# A nanobody against a Dictyostelium PH domain-containing protein

The starting design is a nanobody modelled with all three CDR loops against the PH domain-containing protein DDB_G0287875 of Dictyostelium discoideum. Every structure here is computed, and every effect on binding reflects a prediction model's assessment of the interface, not a measurement.

Target: SKGKSGWLLRKRPGRYDKLYSVSKADKYLRLYENEDTDNDPLYELSLENSIIELKQDLHLQLTLGNSERYIFTHESESEIVSWAQELQATMN

Starting design: AVQLQASGGGFVQPGGSLRLSCAASGFTFGFSSMGWFRQAPGKEREFVSWIDSSGRDIDYADSVKGRFTISRDNSKNTVYLQMNSLRAEDTATYYCARYEYRDDAFDIWGQGTQVTVSS

This is the structural model for those sequences.
């Protein structure tokens, strides 16, 4: 995997938060408040031993090795599919 | 069976503190976002606080910000609500609940624990 960067919508009760998301070969998914990735990410999620599932409602479910779970989506179907493929490839 | 058991309520003077606990069973606790709600007699149930599976994404109702702290211990399948600087208007039955993203709603509710703040 060569990595991927872009916006994802993270599901919260009653709304979605827009997070600038970065995946690289180090097997982390980093979530930023905005595109300025020189700042510290809000989250650094280890993909080691994680499970990636793209659900029928086009929500991407990421379950980490420590059982933490994150739900993402995107306005574009092709984009959320691409994210699912990228994260799965990074884990392999 | 999926169950949530809230505890830790009681009687306290204004300005006092209480810590509520909500023990979960019958589902994988670490997967779920959890919330606290409260309901006083004659009033609608109201949102108090919410915490995601990681414990790092947290919301509070404006009326409790700065006084209440939500936390969780996934190793104990438990979510907590630390309540400081309690006021008479905090008197209510407090409920914990599990969030279900597919419905965008809290789908499983505990029985609640009574908090009474009186002089």
């Amino acid at each position: 995997s060569k990595g991927k960067s872009g916006w994802l919508l993270r599901k919260r009760p009653g709304r979605y938060d827009k997070l600038y998301s970065v995946s690289k070969a180090d097997k982390y998914l980093r979530l930023y408040e905005n595109e300025d990735t020189d700042n510290d990410p809000l989250y650094e999620l280890s993909l080691e031993n994680s499970i990636i599932e793209l659900k029928q409602d086009l929500h991407l479910q990421l379950t980490l090795g420590n059982s933490e779970r994150y739900i993402f989506t995107h306005e574009s179907e092709s984009e959320i599919v691409s994210w699912a493929q990228e994260l799965q490839a990074t884990m392999n | 069976a999926v169950q949530l058991q809230a505890s830790g309520g009681g009687f306290v003077q204004p300005g006092g503190s209480l810590r509520l606990s909500c023990a979960a069973s019958g589902f994988t606790f670490g997967f779920s976002s959890m919330g606290w709600f409260r309901q006083a007699p004659g009033k609608e149930r109201e949102f108090v606080s919410w915490i995601d599976s990681s414990g790092r994404d947290i919301d509070y109702a404006d009326s409790v910000k700065g006084r209440f702290t939500i936390s969780r211990d996934n190793s104990k399948n438990t979510v907590y609500l630390q309540m400081n600087s309690l006021r008479a208007e905090d008197t209510a039955t407090y409920y914990c609940a599990r969030y279900e993203y597919r419905d965008d709603a809290f789908d499983i509710w505990g029985q609640g624990t009574q908090v009474t703040v009186s002089s």

Residues are numbered sequentially along each chain, not by an antibody scheme. The binder's CDR1 rests on target T63, S67 and R69. CDR2 presents aspartates to target R10, R12 and R15, while CDR3 meets target K11, P13 and G14 and reaches across to H59 and I71. Each variant is made from the template, the best design so far, and compared with it.

## The CDR3 tyrosines

The first replacement, Y101M, removes a binder ring that lies against target H59 and I71. Predicted binding is greatly reduced, and the model cannot place the binder with confidence. Methionine is hydrophobic, but its flexible chain is probably a poor substitute for a broad aromatic face. The template keeps Y101.

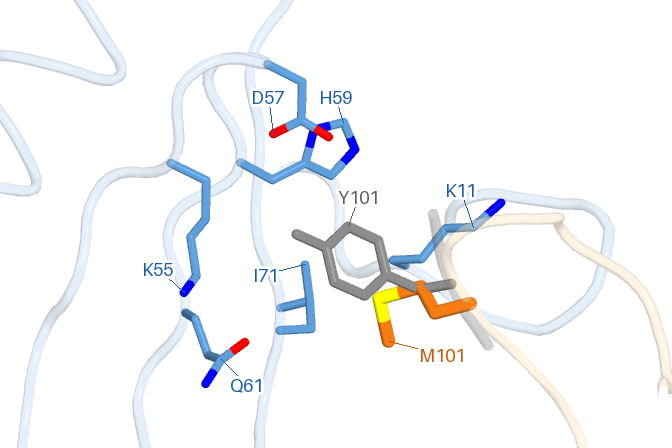
Y101M near target H59, Q61 and I71, with the old side chain in gray, the new one in orange and target residues in blue. The close-ups each come from a single predicted structure, whose polar contacts are dashed; some don't hold up in repeat predictions, and the text doesn't count them.

Y99A trims the binder tyrosine resting on target P13 to a methyl group. The predicted effect is strongly negative, again without a reliable pose. Aromatic rings stack well against proline, and alanine is presumably too short to offer such a surface. Y99 stays.

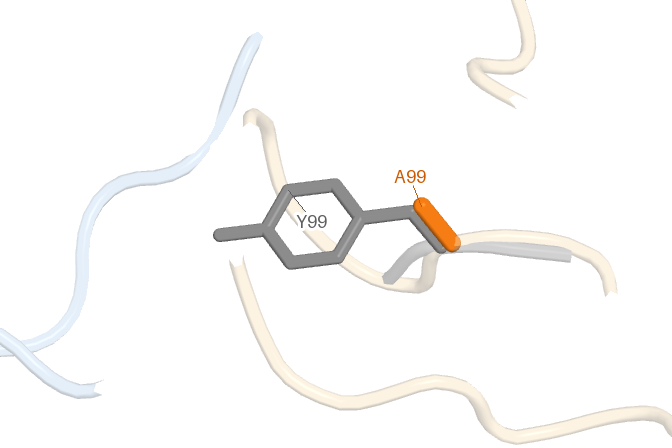
Y99A, with the old binder superimposed on the new pose and no target residue close enough to be drawn.

## CDR1 and the strand around target R69

F31S puts a small polar residue in place of a phenylalanine that touches target T63, S67 and R69. Predicted binding is greatly improved, and this variant becomes the template. Binder S31 hydrogen-bonds to the backbone of target S67 and still contacts R69, although binder D59 loses its salt bridge to target R12. The strand's accessible backbone seems better served by a compact hydroxyl than by a bulky ring.

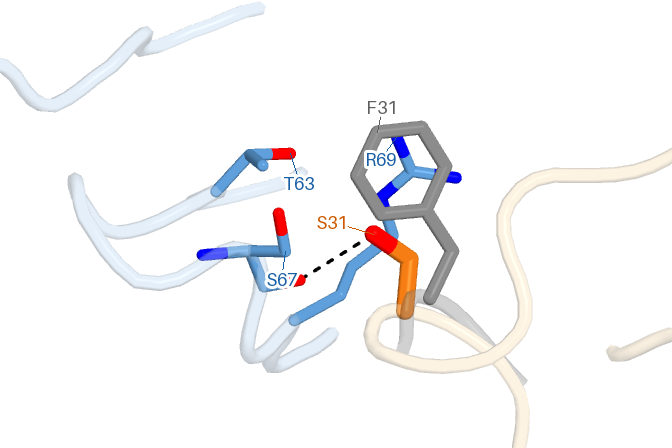
F31S beside target T63, S67 and R69.

## CDR2, its neighbouring loops and the basic patch

R56M/I58W/D59N alters three CDR2 residues. In the template, R56 leans on target Y43, while I58 and D59 only graze target R12. The predicted effect is strongly negative, so none of the replacements is kept. Binder M56 scarcely reaches target Y43, W58 finds no consistent partner, and N59 just brushes target R15. Binder D57 also loses its salt bridge to target R10. The variant appears to give up packing and charge pairing for hydrophobic groups that find little to cover.

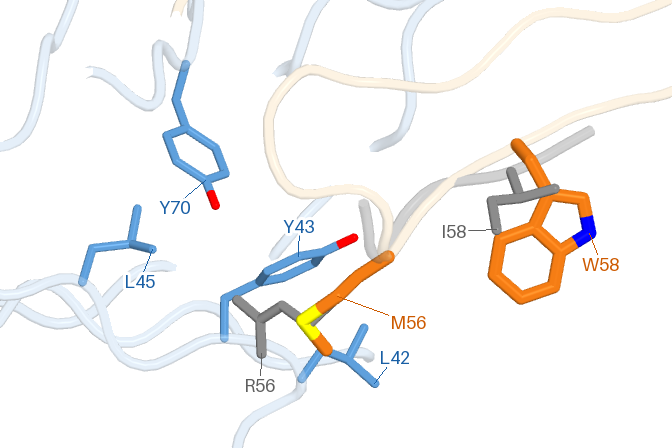
R56M and I58W with target L42, Y43, L45 and Y70.

W50N/Y101K exchanges two binder aromatics, W50 on target R12 and P13, and Y101 on target H59 and I71. Predicted binding is sharply reduced, no dependable pose emerges, and the template stands. Losing the Y101 ring may be enough to explain this, as Y101M suggests, but the share due to N50 is unknown.

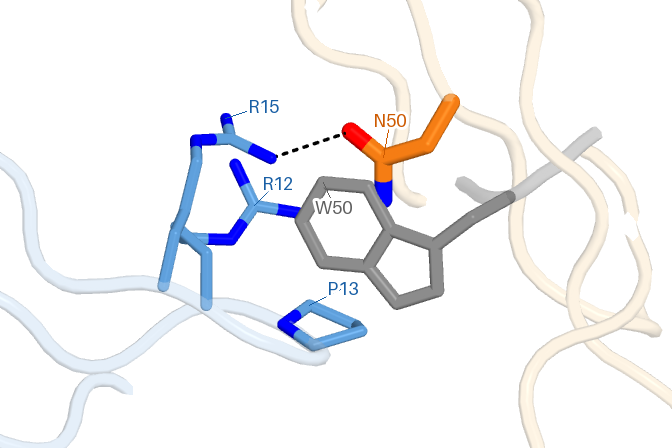
W50N with target R12, P13 and R15.

W50F/S53Q/D104W shrinks the ring over target R12 and P13 and lengthens binder S53, which hydrogen-bonds to the backbone of target R69. It also removes an aspartate that pairs with target K11 and bonds to the backbone of target G14. The predicted effect is strongly negative, and the variant is set aside. With the binder's placement uncertain, no new contacts can be read. Trading a charged anchor for tryptophan is a plausible cause, though it is not tested alone.

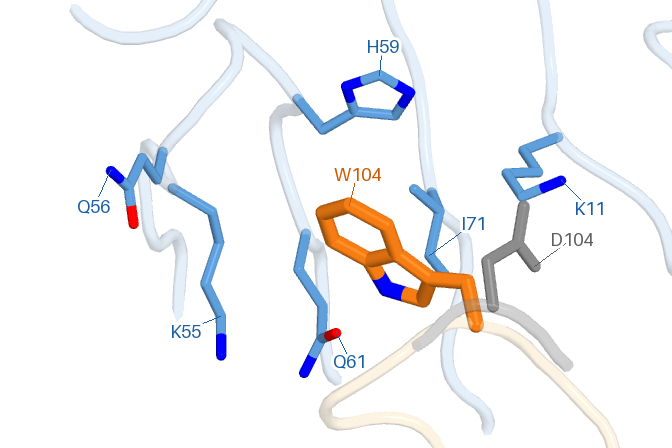
D104W with target K11, K55, H59 and I71, the old binder superimposed on the new pose.

G30S/S32Y/W50D spans two loops. Binder G30 skims target S67 and E68, S32 has no regular contact, and W50 covers target R12 and P13. Predicted binding is improved, and all three replacements enter the template. Binder D50 forms a salt bridge with target R12, Y32 lies against target R69, and S30 makes only light contacts. Elsewhere, binder S31 and S33 gain hydrogen bonds to target R69 and R12 respectively, and D52 settles against target R10, while S54 loses its packing on target E68. Another carboxylate plausibly suits this arginine-rich patch, but the credit belongs to the set.

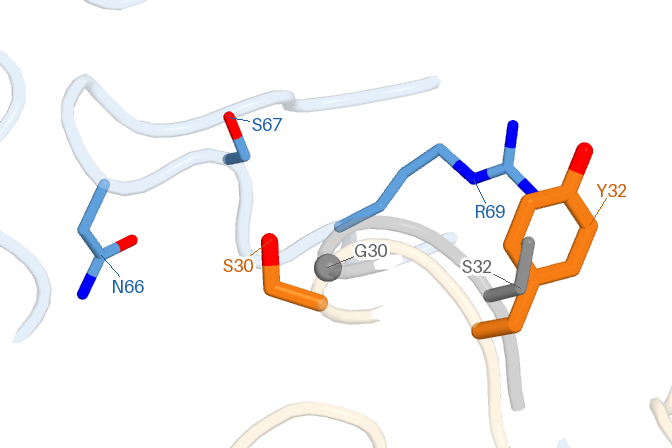
G30S and S32Y beside target N66, S67 and R69.

## Where CDR1 meets CDR2

S33N/D52E enlarges two binder residues at the basic patch. S33 hydrogen-bonds to target R12, while D52 fits against target R10 and R12, pairing with R10 and bonding to Y43. Predicted binding is much reduced, and neither replacement is retained. Binder E52 keeps only the salt bridge, N33 hardly meets target R12 and P13, and binder D57 loses bonds to target R12 and R15. Despite new hydrogen bonds to target Y43 and Y70, the larger side chains probably disturb a closely fitted network.

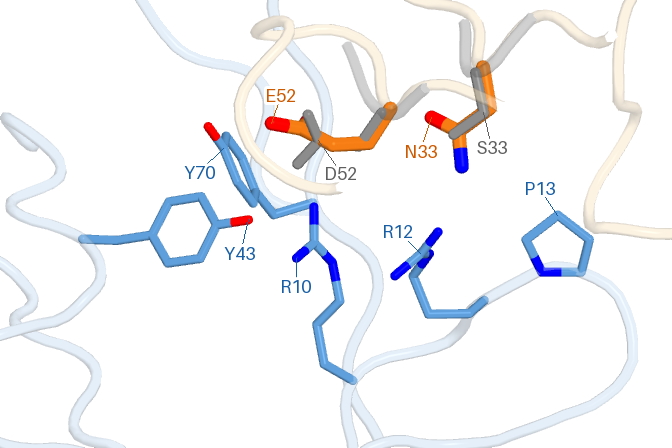
D52E and S33N with target R10, R12, P13 and Y43.

S33N/S53Y again replaces the serine bonded to target R12, now along with the one that touches target E68 and bonds to the R69 backbone. The predicted effect is strongly negative, leaving the template as it is. There is no trustworthy pose to interpret. Tyrosine may crowd the target strand, or N33, shared with the previous variant, may be at fault.

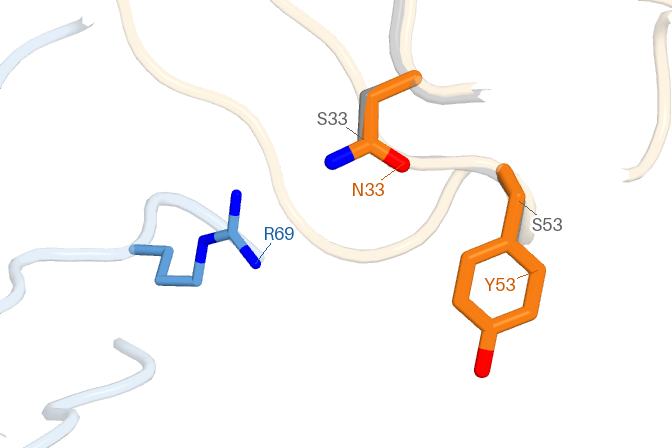
S53Y and S33N with target R69, the old binder superimposed on the new pose.

## Around target S67 and P13

In S30N/Y99M, the outgoing serine lightly touches target N66 through R69, and the tyrosine rests on target R12 and P13. Predicted binding is greatly reduced, so the variant is dropped. Binder N30 bonds to the backbone of target N66, M99 still meets target P13, and R102 gains a salt bridge with target D57. However, binder D52 loses its packing on target R10 and its bond to Y43, and binder Y32 slips off target R69. Together with Y99A, this suggests that position 99 needs its ring, although N30 could contribute.

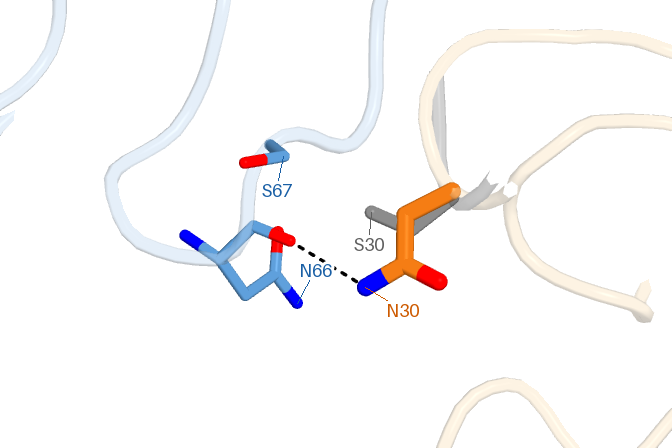
S30N beside target N66 and S67.

S33Q lengthens the binder side chain that hydrogen-bonds to target R12. The predicted effect is slightly positive, and Q33 joins the template. Glutamine keeps that bond and adds one to the backbone of target K11, probably because it reaches farther than serine or asparagine. Binder S31 exchanges a backbone bond to target R69 for one to S67, and binder Y32 loosens from target R69, which may limit the gain.

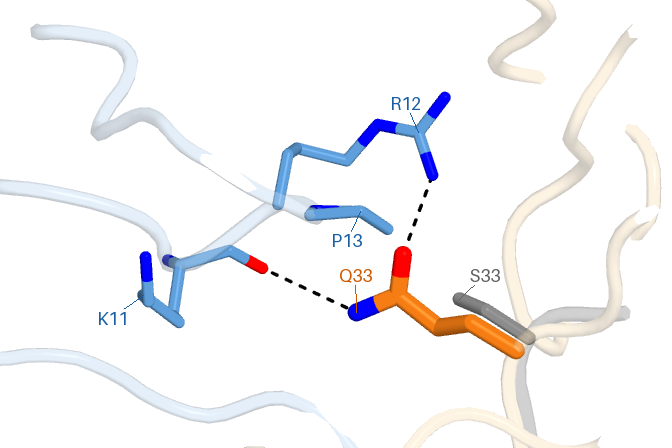
S33Q with target K11, R12 and P13.

## From target E68 across to R10

T28Q/Y32D/S54H changes three binder residues with only glancing contacts: T28 with target S67, Y32 with target R69, and S54 with target Y43, E68 and Y70. Predicted binding is reduced, and the template is retained. Binder Q28 now rests on target S67 and H54 on target E68, which also gains a salt bridge from binder R56. Meanwhile, binder S30 and S31 lose contacts with target S67, and D52 loses its packing on target R10. The new peripheral contacts may come at the expense of better placed ones.

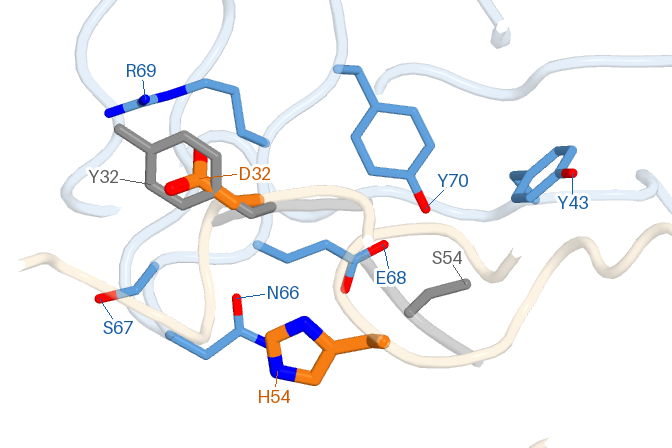
S54H and Y32D with target Y43, E68, R69 and Y70.

Q33I/S53Q replaces the glutamine bonded to target K11 and R12, and the serine that meets target E68 and the R69 backbone. Predicted binding is essentially unchanged, and the pair is not adopted. Binder I33 lies against target P13, while Q53 preserves the serine's contacts and adds a hydrogen bond to target R10. Gains and losses seem to cancel, the costs including lost packing by binder D52 and R56 and the approach of binder R102 to the like-charged target R69.

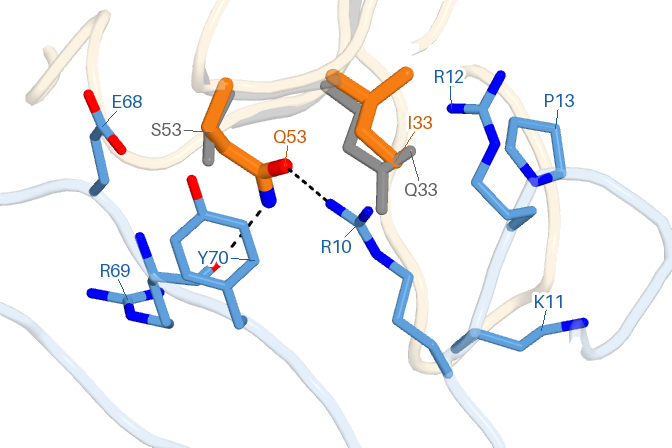
S53Q and Q33I with target R10, K11, R12, P13, E68 and R69.

D52W replaces the aspartate that sits against target R10 and R12, paired with R10 and hydrogen-bonded to Y43. The predicted effect is strongly negative, so D52 remains. The tryptophan covers target K11, R12 and P13 but makes neither polar bond, and CDR1 loses contacts with target S67. Added surface apparently cannot stand in for a well-placed carboxylate.

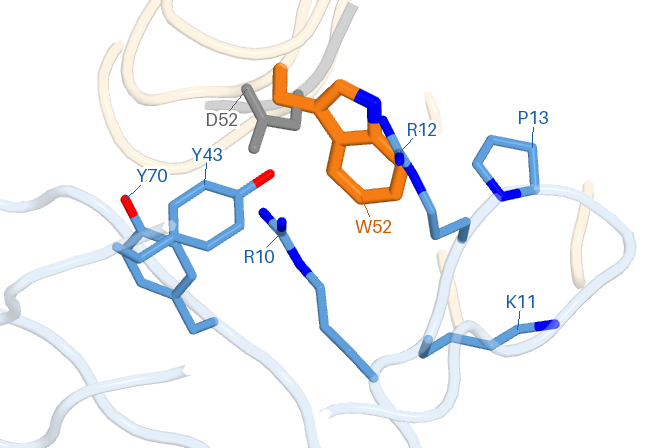
D52W with target R10, K11, R12, P13 and Y43.

## The whole interface

The best design carries G30S/F31S/S32Y/S33Q/W50D. Its predicted binding is greatly improved over the start, and its interface is modelled with confidence.

Final design: AVQLQASGGGFVQPGGSLRLSCAASGFTFSSYQMGWFRQAPGKEREFVSDIDSSGRDIDYADSVKGRFTISRDNSKNTVYLQMNSLRAEDTATYYCARYEYRDDAFDIWGQGTQVTVSS

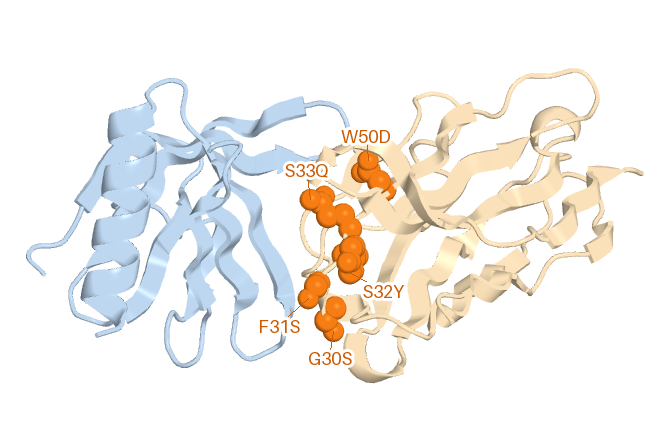
The final complex, with the target in pale blue, the binder in pale orange and side chains that differ from the start as orange spheres.

The predictions favor an acidic binder face. Binder D50, D52, D57 and D59 pair with target R10, R12 and R15, and D104 pairs with target K11. Of these, D52 has the most direct support. Aromatic side chains are favored at binder position 99, over target P13, and at 101, over target H59 and I71.

Polar binder residues that reach the target backbone complete the modelled fit: a small serine at 31, serine at 53 and, by a narrow margin, glutamine at 33. Isoleucine at 33 with glutamine at 53 is a comparable alternative.

The predictions argue against a bulky ring at binder position 31 or 52, and against losing Y99 or Y101. Less certainly, since the evidence comes from combined replacements, they disfavor asparagine at 33, glutamate at 52 and peripheral contacts that loosen the fit around target R10 and S67.